The target is O-acetyl-ADP-ribose deacetylase (Regulator of RNase III) from Actinomycetes.

Target sequence: MPAGLAVATTAGRLATRSVIHTVGPVHSATDDRSHVLASCYRESLRVADELAAATVAFPAISTGIYRWPMRDAARIAIGTVRATPSQVQEVRFVLFDATAYAVFDEILAGGLEADG

Starting nanobody, numbered sequentially along the chain: QVQLVESGGGLVQAGGSLRLSCAASGSSFSFTSMGWYRQAPGKQRELVAVITSSGTPSYADSVEGRSTISSDNAKNTVYLQLSSLKPEDTAVYYCNAIFSPRGGPPVFILYWGQGTQVTVSS

Modelled complex:
Amino acid sequence: MPAGLAVATTAGRLATRSVIHTVGPVHSATDDRSHVLASCYRESLRVADELAAATVAFPAISTGIYRWPMRDAARIAIGTVRATPSQVQEVRFVLFDATAYAVFDEILAGGLEADG
Amino acid sequence: QVQLVESGGGLVQAGGSLRLSCAASGSSFSFTSMGWYRQAPGKQRELVAVITSSGTPSYADSVEGRSTISSDNAKNTVYLQLSSLKPEDTAVYYCNAIFSPRGGPPVFILYWGQGTQVTVSS
């Protein structure tokens, strides 16, 4: 599956949950792939709409072994989710640790100042 | 859980004003930011204004100088005053809020309202 796309699988015969799979881009300082990372969030929300899901949870996509800088990844995540039309009522950002949380908190406290 | 209820939309003549309200109910979380986005037919949803829990506002260029966002944190309510309205301001206006639980896992939770229609006639 190409980076920036998303697909769903069922959680077996239980009708209460689905898993949405998306492939995040590897970070490149010389090839700006931010639109591909944004597409991960946008396409996941589109798939969630197809499933009639009321809630969606995300990690900070591409911030692990794909080495996307946390601050830039957080700006893209928050900005994309805010800008994407969806019937999803609740979006959660579930973060690995207190460092990631502090970065997201700082961006949210700055309002529209996504670039610092 | 948390519900966001927008109100104050409607039909208004160009040059007029509207005050939109968004009330958050049922929350046991601390408010981090709340704001307004809008979507005109055939267009992407765009930022209008956002306010943080400390009261710091930010505005999109398209409404700067014509809008004021404010909050009543005791009521978990955010207001958007729009003035000098133009036909291009016609859109569905959506409230957005971000909350974080105290003492729980490192999570931010983003909620959307159902939207309120604003129509500006020429």

Every structure and binding effect described here is computed rather than measured.

The first trial is S100G's test alongside two other CDR3 changes: S100->G + P106->F + V107->G. S100 hydrogen-bonds to target Y101, P106 rests on target L95 and Y101, and V107 touches target V94. Predicted affinity decreases. F106 reaches further, to target D97 and A98, but both glycines give up their contacts and may loosen the loop, which could outweigh that gain.

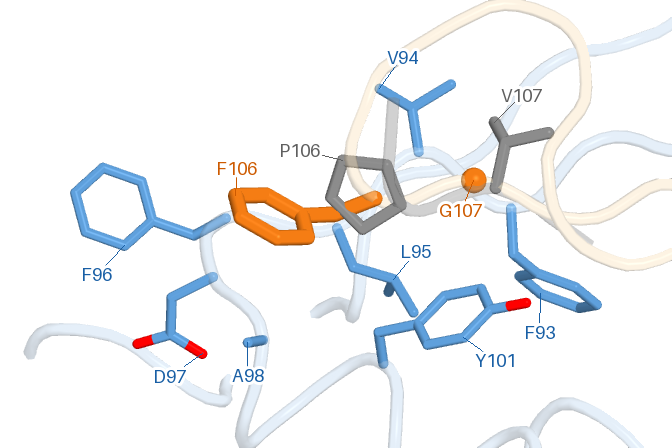
P106->F and V107->G near target V94, L95, A98 and Y101, with old side chains gray, new ones orange and target residues blue. Dashes in these pictures mark polar contacts in a single prediction; the text follows the consensus of the predictions, so the two can differ.

Next comes S58->A + P106->G + Y111->G. S58 in CDR2 lies against target L112, P106 covers target L95 and Y101, and Y111 in CDR3 hydrogen-bonds to target E90. The predicted effect is negative. A58 keeps its contact and G106 its backbone bond to target L95, so the cost probably comes from removing the two rings.

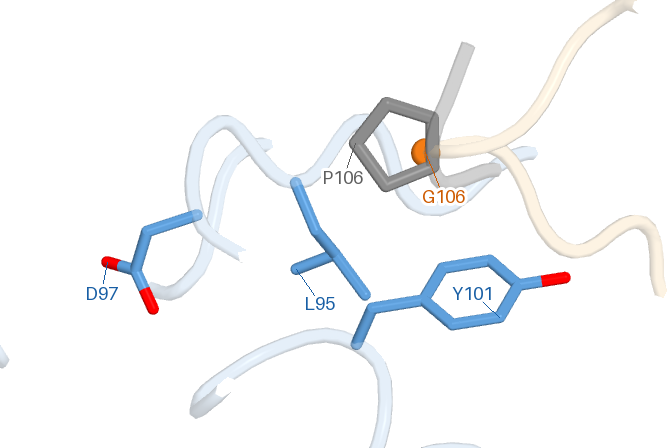
P106->G beside target L95, D97 and Y101.

I98->F + L110->I alters two hydrophobic CDR3 residues, which touch target L108 and V81 respectively. The pair is predicted to weaken binding. F98 finds no additional partner, while I110 trades target V81 for V91 and F93. Both remain hydrophobic, so shape may be the problem.

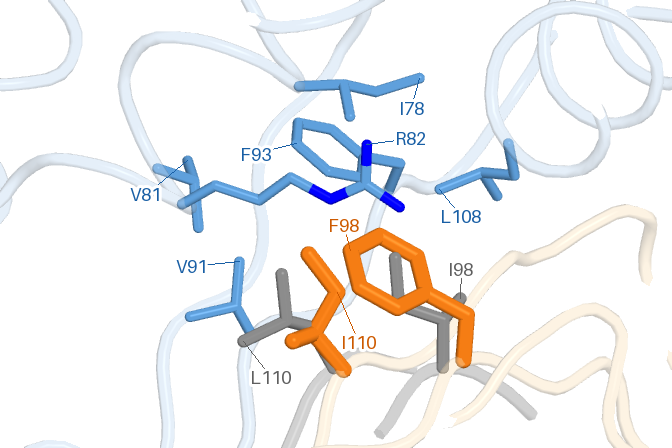
L110->I and I98->F among target V81, V91, F93 and L108.

In S58->N + F108->M, S58 touches target L112, while F108 sits among target F93, L95, Y101, F104, D105 and L108. Predicted affinity is about unchanged, and the starting design remains the current lead. M108 retains the backbone bond to target F93 and part of the packing. New framework contacts with target A83 and T84 may make up the difference.

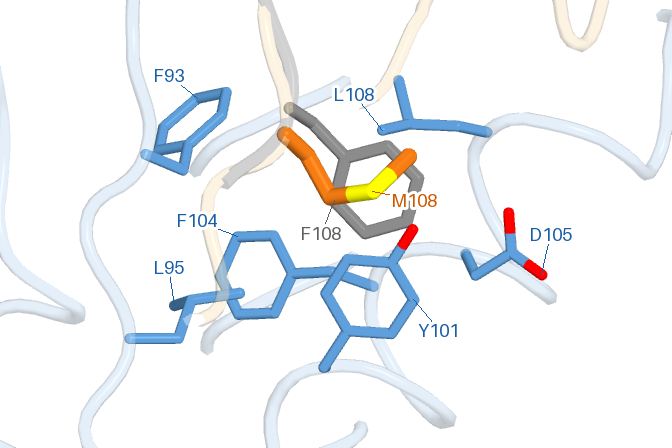
F108->M among target F93, Y101, F104 and L108.

Y59->G + I109->V changes a CDR2 residue that only grazes target L112 and a CDR3 residue lying across target E90 and R92. The predicted effect is neutral, and neither is kept. Valine reaches the same two partners, apparently covering enough of this strand.

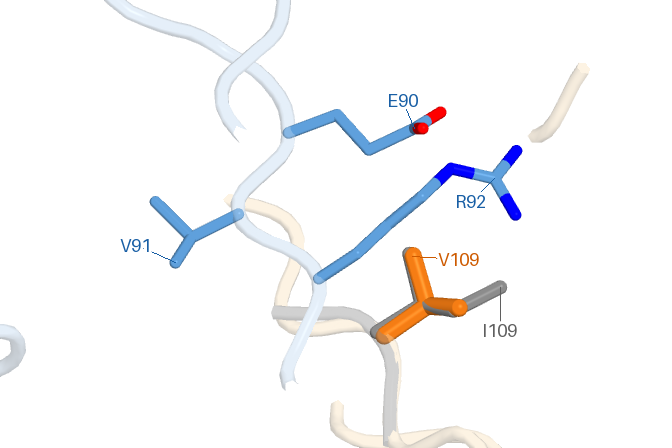
I109->V against target E90, V91 and R92.

With I98->E + L110->S, polar side chains replace the contacts to target L108 and V81. Predicted affinity falls. The pose shifts, E98 forms a salt bridge with target R82, and the backbone at binder position 110 pairs with target Q89 instead of V91. The bridge seemingly cannot repay the lost hydrophobic packing.

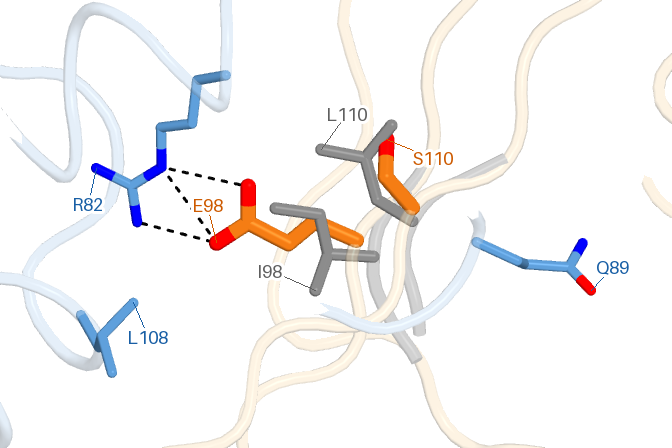
L110->S and I98->E near target R82, Q89 and L108, with the old binder laid onto the new pose.

The next trial is F108->T + L110->D + Y111->Q. F108 and L110 pair with the target's V91–F93 strand and pack beside it, while Y111 bonds to target E90. The predicted effect is strongly negative. No reliable binding arrangement emerges, plausibly because two hydrophobic anchors turn polar at once.

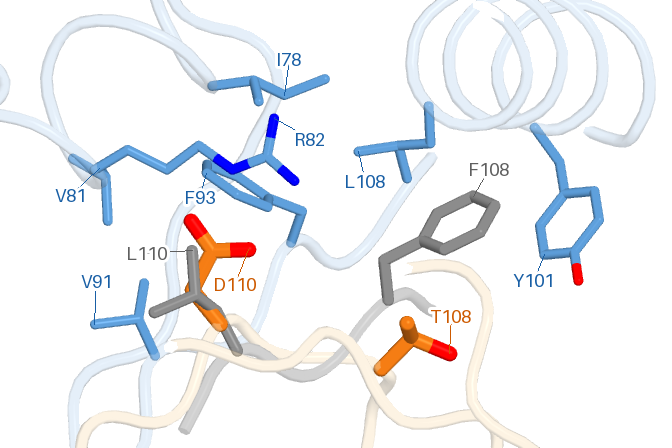
F108->T and L110->D near target V81, F93 and L108, with the variant laid onto the earlier pose.

S58->G + P106->G + Y111->G returns to the residues touching target L112, L95 and Y101, and E90. Again the combination is predicted to weaken binding. G58 leaves the target, and neighbouring contacts with target A109, G111 and L112 disappear. Since the alanine version also suffers, the shared CDR3 glycines are the likelier cause.

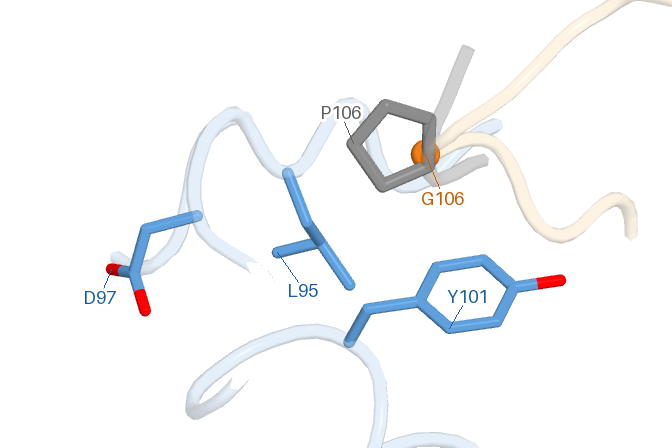
P106->G next to target L95, D97 and Y101.

In V107->G + L110->F, the valine touches target V94 and the leucine's side chain meets only target V81. Predicted affinity increases greatly, and this becomes the current lead. F110 keeps the backbone bond to target V91 and spans I78, V81, F93 and L108, while framework R45 gains hydrogen bonds to the target backbone at V81–A83. G107 makes little contact. Better filling of the pocket between the target's helices and strand is the likely explanation, though the substitutions are not separated.

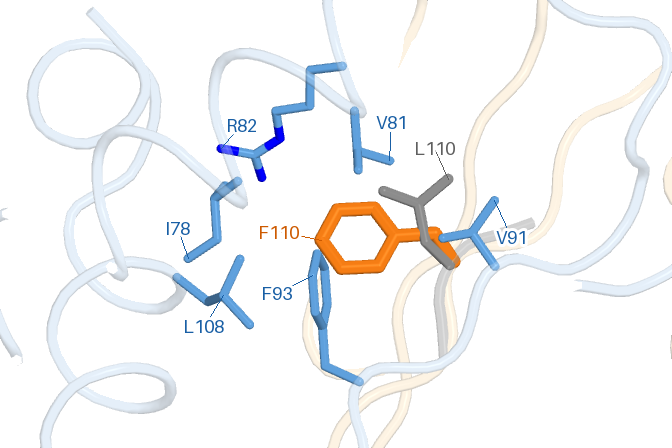
L110->F among target I78, V81, F93 and L108.

From this lead comes F108->L + I109->G + Y111->M. F108 packs around target Y101 and F104, I109 covers target E90 and R92, and Y111 bonds to target E90. The predicted effect is sharply negative. L108 in the binder preserves most of its packing, but G109 hardly reaches the target, M111 loses the hydrogen bond, and R45's new bonds vanish. Glycine may destabilize the paired strand.

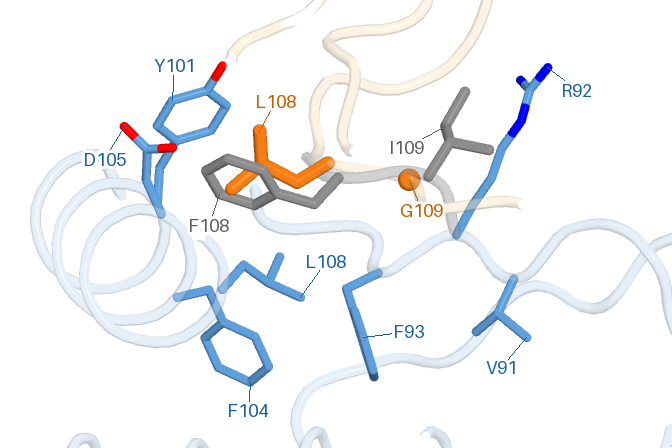
F108->L and I109->G near target R92, F93, Y101 and F104.

S58->R + F108->D puts charges where the binder touches target L112 and the largely hydrophobic patch around target F104. This is predicted to weaken binding severely. R58 only brushes the surface, and D108 loses most of the ring's packing while sitting near target D105. Like-charge repulsion in a poorly filled site is probably the main penalty.

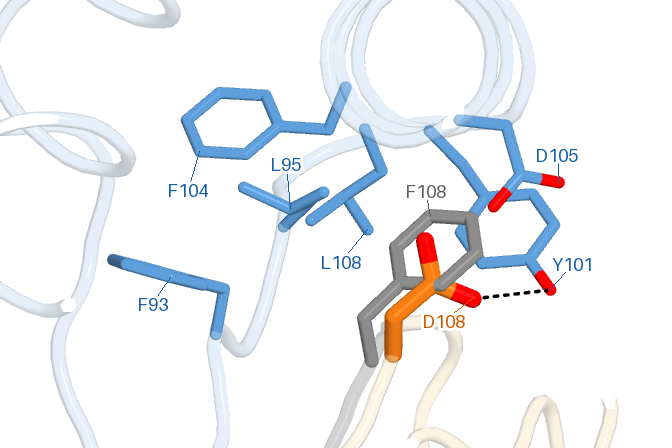
F108->D near target Y101, F104, D105 and L108.

Then comes S33->E + S58->N + P106->F. In the current lead neither serine holds a steady contact, and the P106 ring touches only target Y101. Predicted affinity rises, so all three enter the current lead. E33 in CDR1 forms a salt bridge with target R82, F106 spreads over target L95, D97, A98 and Y101, and N58 stays clear. The bridge and the broader packing could both contribute.

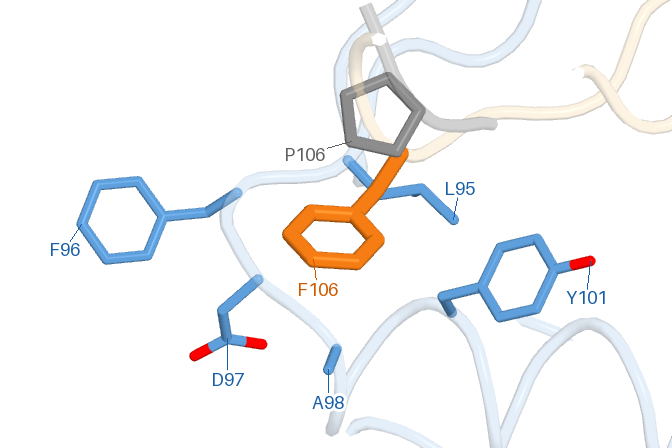
P106->F over target L95, D97, A98 and Y101.

S100->T + G107->D + F110->Y alters the hydrogen bond to target Y101, a glycine with little contact, and the ring against target I78, F93 and L108. The predicted effect is negative. D107 gains a salt bridge to target R92, but T100 loses its bond. Y110 bonds to target R82 and leaves I78, and E33's bridge disappears. The added hydroxyl may disturb both the pocket and the arginine.

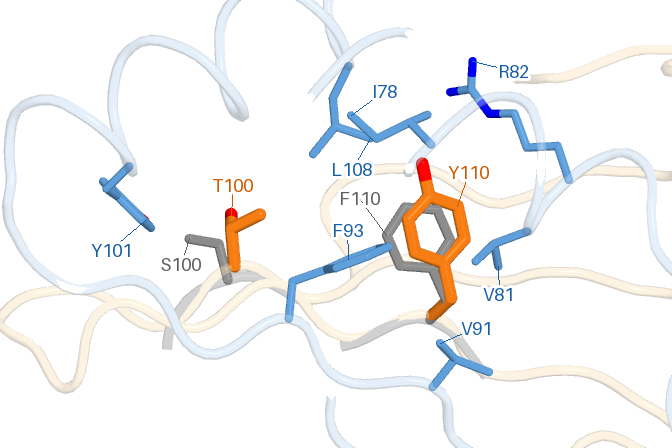
F110->Y and S100->T near target I78, R82, F93 and Y101.

E33->A + F106->N replaces the partner of target R82 and the ring over target L95, D97, A98 and Y101. Predicted affinity drops steeply. A33 makes no lasting contact, and N106 keeps only its backbone bond and packing on target Y101. This suggests that the bridge, the ring or both matter considerably.

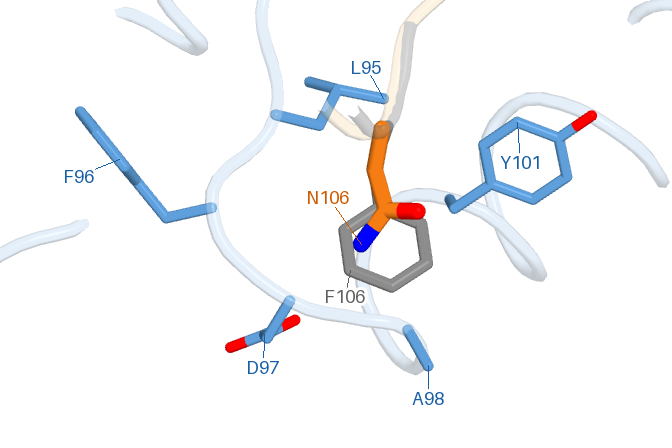
F106->N beside target L95, A98 and Y101.

P101->R + F108->I changes a CDR3 proline with no steady contact and the ring beside target F104. Predicted binding is essentially the same, so the current lead stands. R101 skims target Y101, and I108 packs against target F93, Y101 and L108. As with methionine, a sizeable nonaromatic hydrophobe seems adequate here.

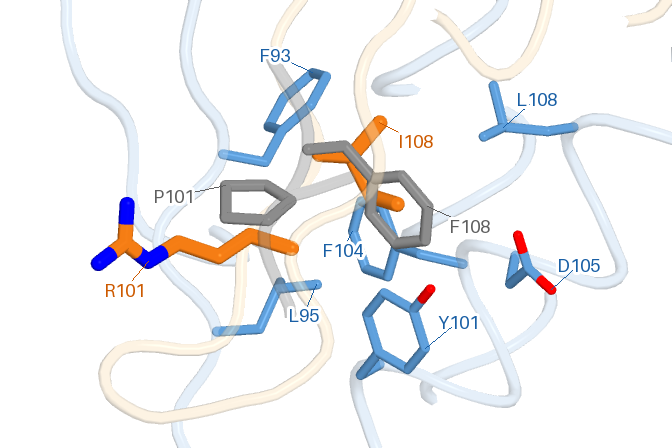
F108->I and P101->R near target F93, Y101 and L108.

In N58->T + F108->L + F110->K, N58 is clear of the target, while the two rings pack on either side of target L108. The predicted effect is heavily negative. The pose shifts: binder L108 pairs with target V91 instead of F93, and K110 with target Q89, its amine bonding to the target backbone at V81 and T84. T58 touches target L112. Lysine probably cannot settle in the hydrophobic pocket, letting the strand slip by two residues.

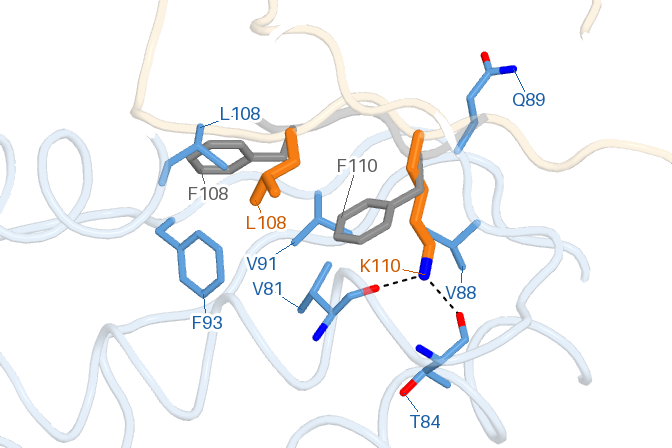
F108->L and F110->K near target V81, T84, Q89 and V91, with the old binder laid onto the new pose.

S28->I + S54->G + I109->L changes serines in CDR1 and CDR2 that make no steady contact, plus the isoleucine over target E90 and R92. The set is predicted to weaken binding. L109 keeps both partners and the other two remain off the target, so the contacts offer no clear explanation.

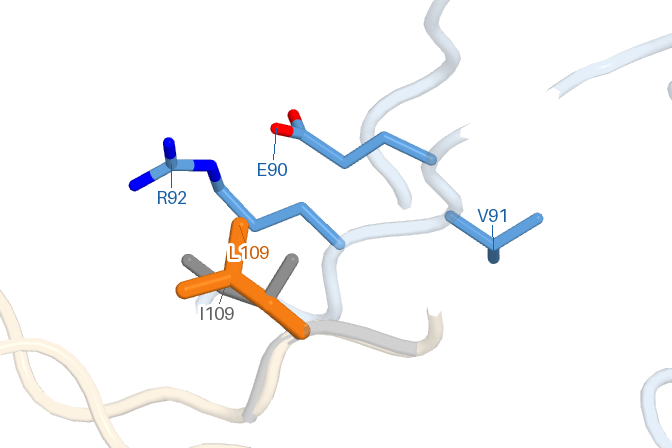
I109->L against target E90, V91 and R92.

S100->D + F106->R + G107->R charges three CDR3 positions: the serine bonded to target Y101, the ring over target L95 and A98, and the glycine that grazes the surface. Predicted affinity decreases. D100 and R106 preserve their predecessors' contacts, and R107 touches target V94. However, D100 lies near target D105 and R107 near target R92, so repulsion is a likely cause.

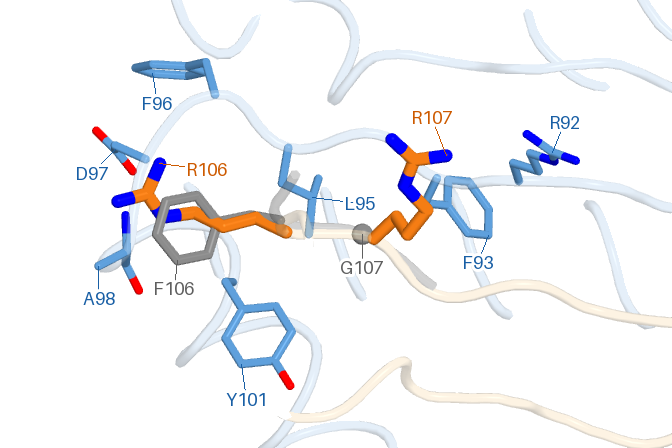
F106->R and G107->R near target R92, L95, D97 and Y101.

F106->V + G107->K + F110->W changes the ring over target L95 and A98, the same glycine, and the ring against target I78 and F93. The predicted effect is very negative. The binder adopts a different pose, with V106 pairing with target F93, K107 lying on target E90 and R92, and W110 moving to target V81, S86 and V88. Tryptophan may be too large for the pocket, though all three could contribute.

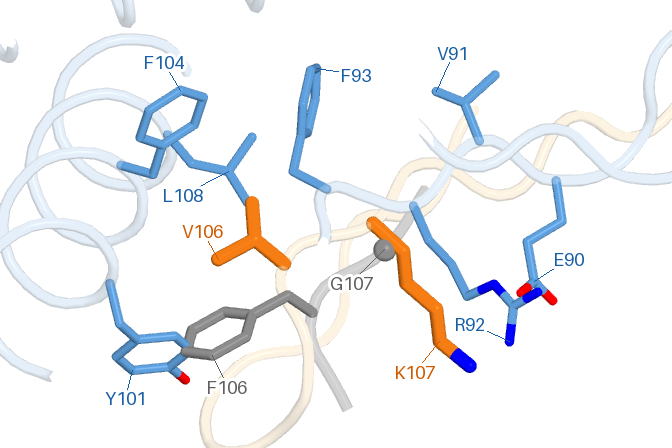
F106->V, G107->K and the surrounding target E90, R92, F93 and F104, with the old binder laid onto the new pose.

The best design overall carries S33->E + S58->N + P106->F + V107->G + L110->F. Its predicted affinity is far above that of the start, and its modelled interface is confident.

Final sequence: QVQLVESGGGLVQAGGSLRLSCAASGSSFSFTEMGWYRQAPGKQRELVAVITSSGTPNYADSVEGRSTISSDNAKNTVYLQLSSLKPEDTAVYYCNAIFSPRGGPFGFIFYWGQGTQVTVSS

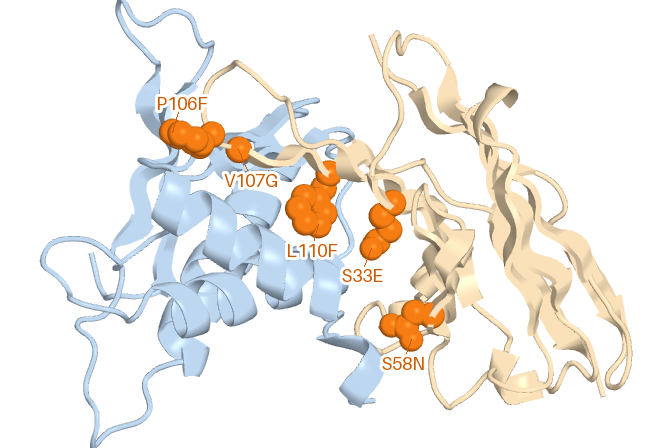
The final complex, with the target pale blue, the binder pale orange and side chains that differ from the start as orange spheres.

The predictions favor a CDR3 that runs alongside the target's strand, with binder positions 106, 108 and 110 making backbone bonds to target L95, F93 and V91, and framework W112 to target Q89. Phenylalanine is favored at 110, against target I78, F93 and L108, and at 106, over target L95 and A98. Position 108 wants a large hydrophobe, with methionine or isoleucine apparently able to replace phenylalanine. Position 109 suits isoleucine or valine, and 107 can be glycine.

Around that core, the favored design keeps I98 on target L108, S100 on target Y101 and Y111 on target E90. It meets target R82 with E33 and Y37, and the nearby target backbone with R45. The predictions argue against polar, charged or oversized residues at 110, polar residues at 108, glycine at 109 or 111, acids near target D105 and bases near target R92, although most of these are seen only in combination with other substitutions.